# Designing a minibinder for a DUF6985 protein

The target is a DUF6985 domain-containing protein from Enterocloster clostridioformis.

Target sequence: MNSNEIEDMSITIKMFGRQYTISLIFRLRENAGSACITPEMVAAAKKFSENINVKIAEATTAIRHFYETEVKDRAEDGFCEYSKLCTSADLCKVVKPSRIYIDDVNDGNTSEVFLGFIFECSWNKDGFAIRYDSDGNIVGVGTAAIME

Starting binder sequence: SYDGYEVYAPVFPLKHDGETYLEYDFVIVDEDGEAYTFFVVVAPDYAIIYDPDNEEYYYLSNDDGSFSLDSDDIDEDIEKLIDIIIDYLESNQ

Predicted starting complex, target first:
């Protein structure tokens, strides 16, 4: 009963020129975060959701940059081979949005709320994540471990 | 913003055949909150707009940062969005 209680909501987003229905989930952590949904978590979720189209554009760019810098040389083949110019729309071939977490770290007196946009991807079975602070600024890009 | 639309266009460098291009990932939001997505690649003397919703490409000439639409037979509603893209590109170089 210590962690990972999740309140599910579905949202529909447009990313890579495609529609996805994904879950927006409050992640509860009895010992390292909050044991219940806090007003700060709700406010961060609301702010993120109200700006979702901007956050999607920023996420798309962050994924493209990460792929070009960290993945491309190790991958068998990319999402865009031999076409003249490809765009980030082609990322749909190797990346799929999965869910958004609203999460925190809480020491009993203070709380640090953050968000994670989680993706399935072709280069890592554990997926890919973008971490945001409570204001919606990207503060990390990588695997799901950045959500710890 | 442009003519009541909000425009968001993060940009990053794209490399292709040893050349560096700029990609703008446009999201244009109208007064009703409807979002339109375009992927725009800007080269020194042309630009290409990909419209994923219609699976269409639109071509622009680029004369030192002055863009004009080269493509024909474009739906009036799409052409308005392309004009917004052009205004954005010319204002943010």
């Amino acid at each position: 009963m210590n962690s990972n209680e999740i309140e599910d909501m579905s949202i529909t987003i447009k990313m890579f020129g495609r529609q996805y229905t994904i879950s927006l989930i409050f992640r509860l952590r009895e010992n390292a975060g909050s044991a219940c949904i806090t007003p700060e978590m709700v406010a961060a979720a609301k702010k993120f959701s109200e700006n979702i189209n901007v956050k999607i554009a920023e996420a798309t760019t962050a994924i493209r940059h990460f792929y070009e810098t960290e993945v491309k040389d190790r991958a068998e083949d990319g999402f865009c081979e031999y076409s003249k110019l490809c765009t980030s729309a082609d990322l749909c071939k190797v990346v799929k949005p999965s869910r958004i977490y609203i999460d925190d770290v809480n020491d009993g007196n203070t709380s640090e709320v953050f968000l994670g946009f989680i993706f399935e991807c072709s280069w890592n079975k554990d997926g890919f994540a973008i971490r945001y602070d409570s204001d919606g600024n990207i503060v990390g890009v990588g695997t799901a471990a950045i959500m710890e | 913003s442009y003519d009541g639309y909000e425009v968001y266009a993060p940009v990053f460098p794209l490399k292709h055949d040893g050349e560096t291009y700029l990609e703008y990932d446009f999201v244009i939001v109208d007064e009703d909150g409807e979002a339109y997505t375009f992927f725009v690649v800007v080269a020194p003397d042309y630009a290409i707009i990909y419209d994923p919703d219609n699976e269409e490409y639109y071509y622009l000439s680029n004369d030192d940062g002055s863009f004009s639409l080269d493509s024909d037979d474009i739906d009036e509603d799409i052409e308005k969005l392309i004009d917004i893209i052009i205004d954005y590109l010319e204002s943010n170089q």

Every structure and outcome here comes from prediction, and no affinity has been measured.

## The binder's sheet and the target's K14 loop region

Q: What happens when the starting binder takes V11->A, A35->K and Y50->F?

A: These strand substitutions are expected to reduce affinity. Neither version is placed reliably on the target, so contacts cannot explain the result. The start remains the incumbent, the best design so far.

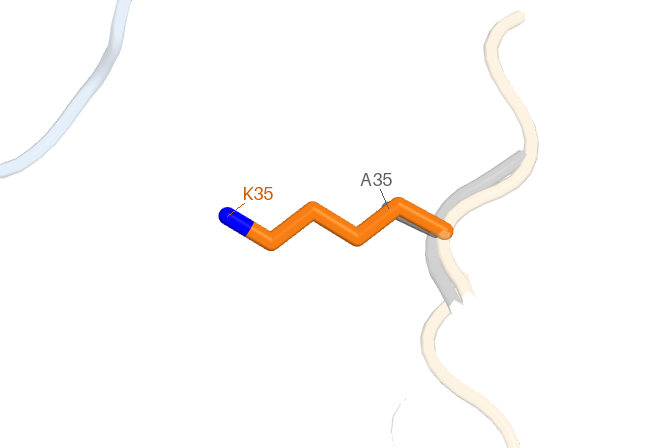
A35->K, with the old binder overlaid on the new pose, has the old side chain gray and the new one orange, while no target residue (blue in these close-ups) is near enough to draw. Throughout, dashed lines are the polar contacts of just the one model drawn; the text counts only contacts that most of the models share.

Q: How does the binder fare with P10->L in a loop and F12->Y in strand 2?

A: The pair is expected to reduce affinity. There is still no dependable model of the complex to say why, and the incumbent stands.

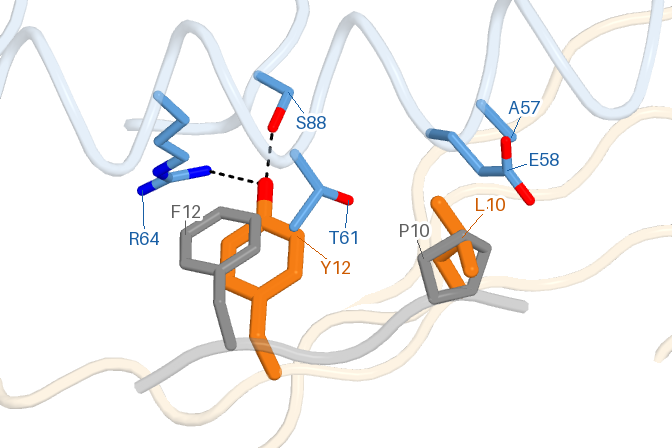
P10->L and F12->Y are shown with target A57, E58, T61, R64 and S88.

Q: What does T37->Q do in strand 4?

A: It is expected to enhance affinity, and this design becomes the incumbent. A credible binding pose appears, with Q37 resting against target K14 and hydrogen bonding to the backbone of K14 and G17. Glutamine probably reaches backbone groups that threonine is too short to meet.

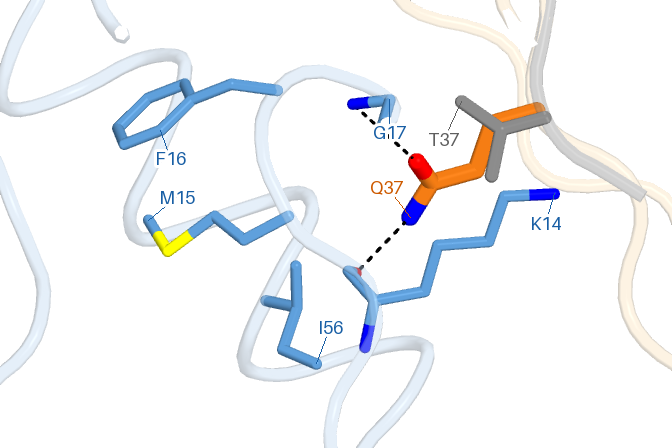
T37->Q is shown with target K14, M15, F16, G17 and I56.

## Around the target's T61 helix

Q: What follows from D25->S in strand 3?

A: The substitution is expected to enhance affinity and is carried forward. D25 hydrogen bonds to target T61, whereas S25 only grazes A57, T60 and T61. The contacts alone do not explain the gain, but stripping water from a charged aspartate may cost more than its bond repays.

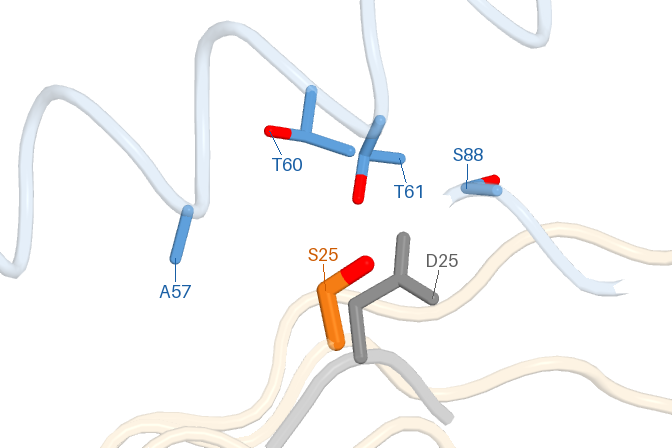
D25->S is shown with target A57, T60, T61 and S88.

Q: What about V11->I, L14->N and H16->F, all in strand 2?

A: Together they are expected to reduce affinity, so they are dropped. Binder positions 11 and 14 still just brush target T61 and R64, respectively. Binder H16 lies against target K84 and L85, but its replacement finds no lasting partner. That loss may outweigh a hydrogen bond that binder Q37 regains with the target's G17 backbone, though no substitution is isolated.

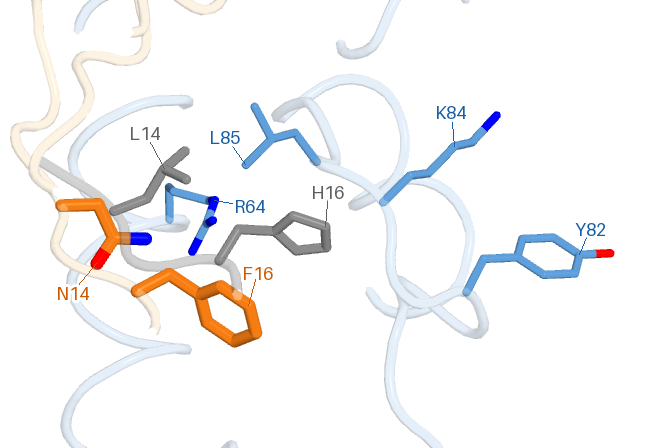
H16->F and L14->N are shown with target R64, Y82, K84 and L85.

Q: How does the binder respond to E23->R in strand 3?

A: This is expected to reduce affinity greatly. E23 forms a salt bridge with target R64, sits against T87 and S88, and hydrogen bonds to both the side chain and backbone of S88. With arginine, no reliable pose remains, plausibly because a positive group cannot take over this network beside R64. E23 stays.

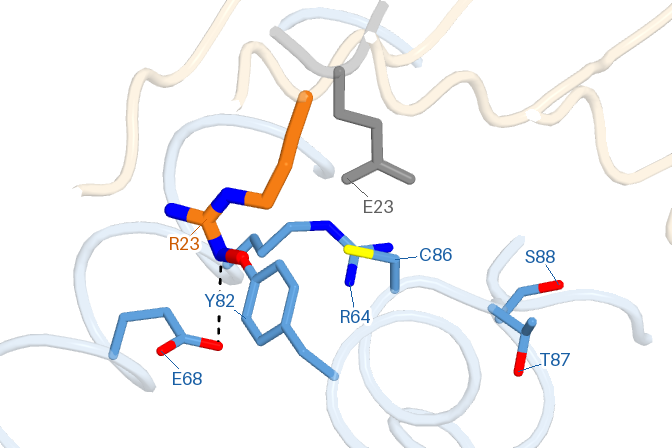
E23->R is shown with target R64, E68, Y82, C86, T87 and S88.

## The target's K14 and A89 neighborhoods

Q: What is the effect of D53->A in a binder loop?

A: The design is expected to reduce affinity and is set aside. Binder D53 forms a salt bridge with target K14, while alanine makes no persistent contact. The charge pair appears to be worth keeping.

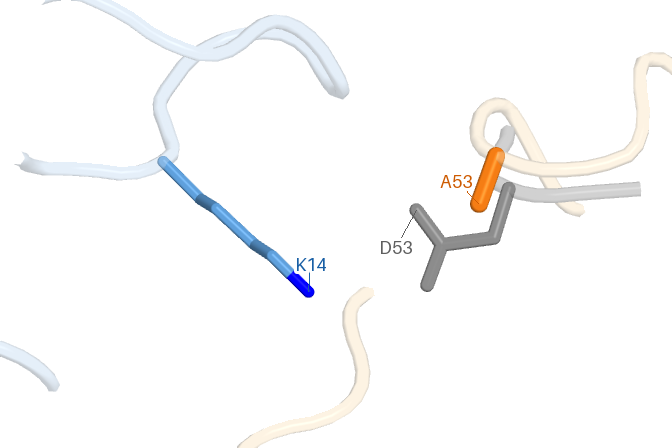
D53->A is shown with target K14.

Q: How do V27->I in strand 3 and A35->L and F39->H in strand 4 work together?

A: They are expected to reduce affinity sharply, leaving the incumbent in place. Binder positions 27 and 35 keep touching target N53, and I27 adds A57. F39 covers target T87, S88 and A89, whereas H39 loses S88. Such modest contact changes do not account for so large a decline; crowding near N53 and the smaller, more polar ring are both possible causes.

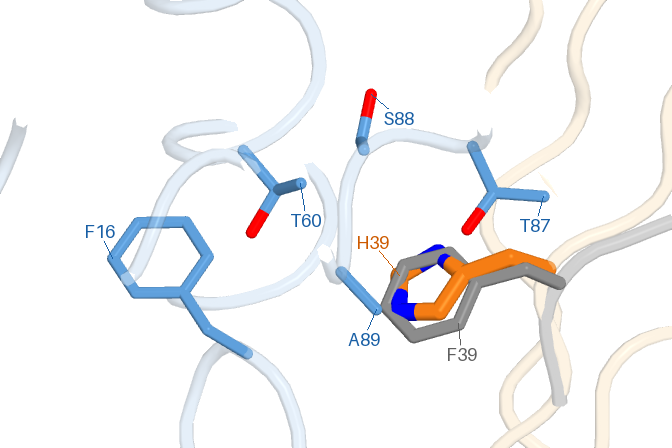
F39->H is shown with target F16, T60, T87, S88 and A89.

Q: Where does Q37->E lead?

A: It is expected to reduce affinity, so Q37 is retained. Glutamine's backbone hydrogen bond and close contact with target K14 give way to glancing contacts with K14, M15, F16 and G17. Glutamate has similar reach but lacks the amide NH2, suggesting that this site needs a long hydrogen bond donor.

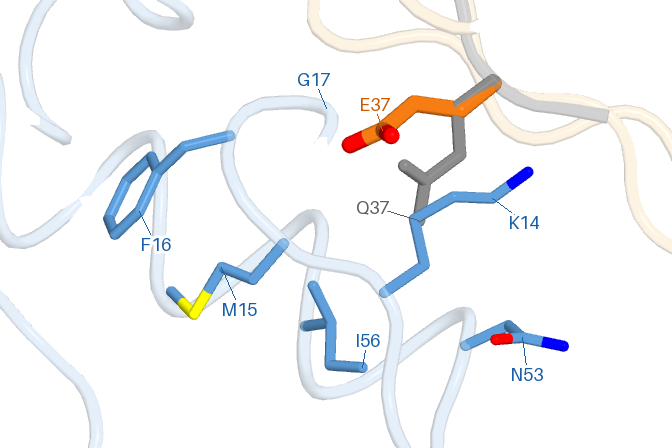
Q37->E is shown with target K14, M15, F16, G17, N53 and I56.

## Along the target helix from A57 to E68

Q: What do P10->T, F12->K and L14->V do to the binder?

A: The set is expected to reduce affinity substantially and is discarded. In the incumbent, P10 nestles against target A57, E58 and T61, F12 lies along R64, H65 and E68, and L14 skims R64. The variant has no trustworthy pose. Losing nonpolar cover over this helix is a likely reason.

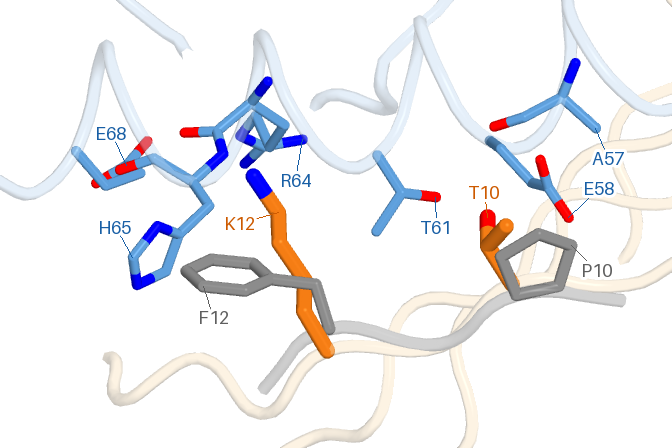
P10->T and F12->K, with the variant overlaid on the earlier pose, are shown with target A57, E58, T61, R64, H65 and E68.

Q: And P10->K with L14->D?

A: This pair is expected to reduce affinity greatly, and the incumbent holds. Charged side chains replace the proline on target A57, E58 and T61 and the leucine near R64, and the binder can no longer be placed with confidence. Every design replacing P10 has lost ground, though always with other substitutions present.

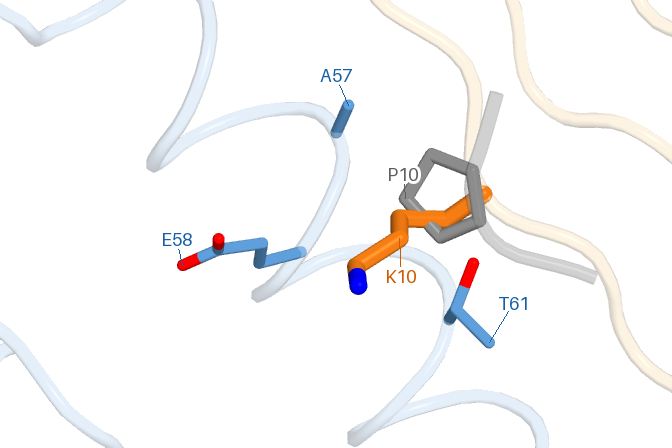
P10->K is shown with target A57, E58 and T61.

Q: What comes of combining F12->D and E23->R?

A: The combination is expected to reduce affinity by a wide margin and is not kept. Binder D12 trades the ring's packing for a position near the like-charged target E68. Binder R23 forms a salt bridge with E68 but sits close to the positive R64.

The pose shifts, bringing binder Y8 against target N53 and binder S25 against T60, with a hydrogen bond to T61. Meanwhile, binder P10 leaves T61, A35 leaves N53, and Q37 loses its bond to the K14 backbone. Repulsion probably contributes to the rearrangement.

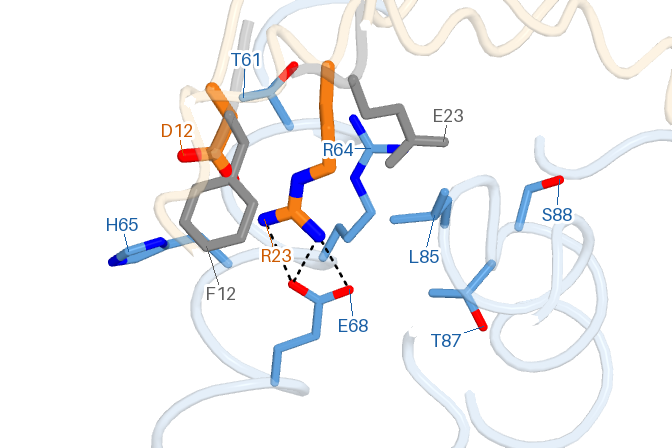
E23->R and F12->D are shown with target T61, R64, H65, E68, L85, T87 and S88.

## The target's H65 and the stretch from L85 to A89

Q: What happens with F12->Y and F39->Y?

A: The two are expected to enhance affinity, giving a new incumbent. Binder Y12 gives up target R64, stays against H65 and E68, and hydrogen bonds to H65. Binder Y39 preserves the contacts with T87, S88 and A89, while also touching target F16 and hydrogen bonding to its backbone. Each added hydroxyl finds a partner, so either or both may help.

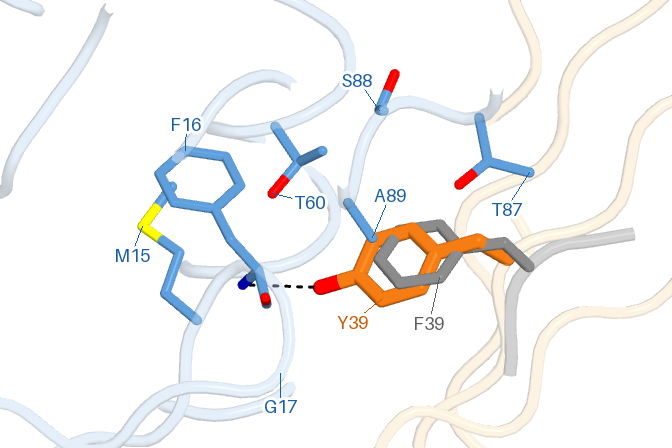
F39->Y is shown with target M15, F16, G17, T60, T87, S88 and A89.

Q: How does the binder take E23->T?

A: A large effect is predicted: the substitution is expected to reduce affinity, and E23 stays. The glutamate's bonds to target R64 and S88 go, along with any dependable pose. Since neutral threonine fares badly just as arginine does, the loss of the long acidic side chain seems to matter even without repulsion.

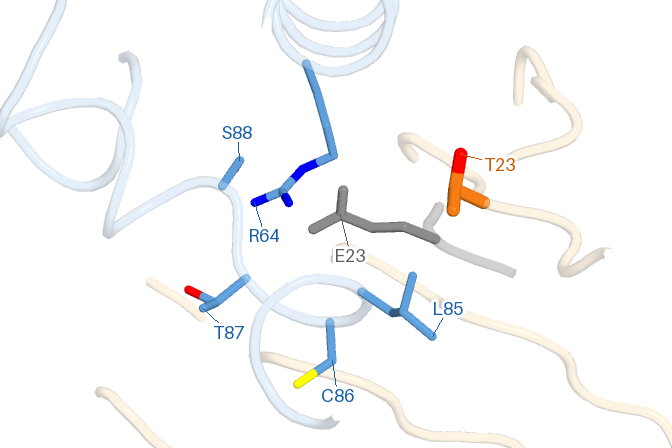
E23->T is shown with target R64, L85, C86, T87 and S88.

Q: What results from Y12->V, I48->F and Y57->K?

A: The trio is expected to enhance affinity and becomes the incumbent. Binder V12 lacks the hydrogen bond to target H65 but fits against T61, R64 and H65. Binder I48 in strand 5 and Y57 in strand 6 have no consistent target contacts, whereas F48 reaches L85 and T87, and K57 hydrogen bonds to the L85 backbone. Binder E19 also gains a salt bridge with target K84. The wider interface plausibly helps, but the credit cannot be divided.

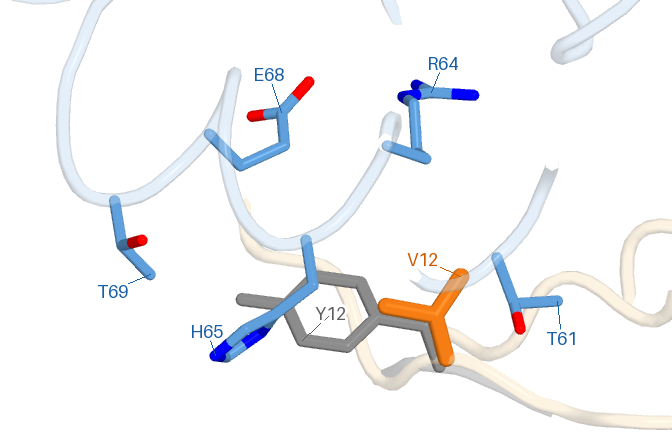
Y12->V is shown with target T61, R64, H65, E68 and T69.

## The whole interface

This last design is the best overall, carrying F12->V, D25->S, T37->Q, F39->Y, I48->F and Y57->K. Its interface is confidently modelled, and it is expected to enhance affinity greatly over the start.

Final binder sequence: SYDGYEVYAPVVPLKHDGETYLEYSFVIVDEDGEAYQFYVVVAPDYAFIYDPDNEEKYYLSNDDGSFSLDSDDIDEDIEKLIDIIIDYLESNQ

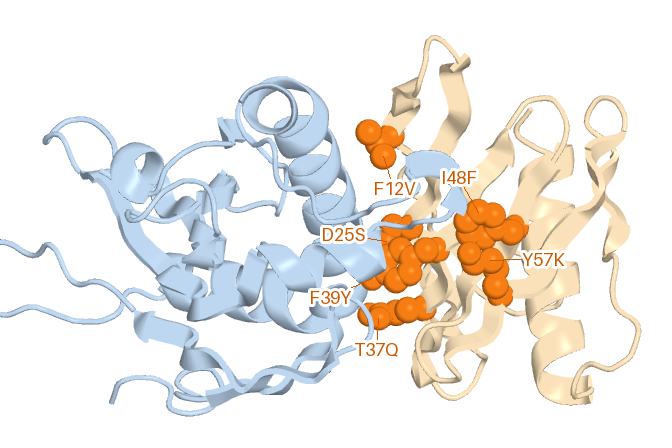
The final complex shows the target in pale blue, the binder in pale orange and the side chains that differ from the start as orange spheres.

The predictions favor a binder with glutamate at 23 for target R64 and S88, glutamine at 37 for the backbone around K14, and aspartate at 53 for K14's charge. At binder position 25, small, neutral serine is preferred to aspartate. Single substitutions support each of these choices.

Less directly, they favor uncharged cover from binder P10, V12 and L14 along the target helix from A57 to E68, and aromatic rings at binder 39 and 48 over the L85 to A89 stretch. Binder Y39 and K57 add backbone hydrogen bonds, while H16 and E19 engage target K84.

The predictions disfavor replacing binder E23, putting an acid at 37 or removing the one at 53. Designs with new charges at binder 10, 12 or 14, or with larger residues at 27 and 35 alongside histidine at 39, also fare poorly, though only as combinations.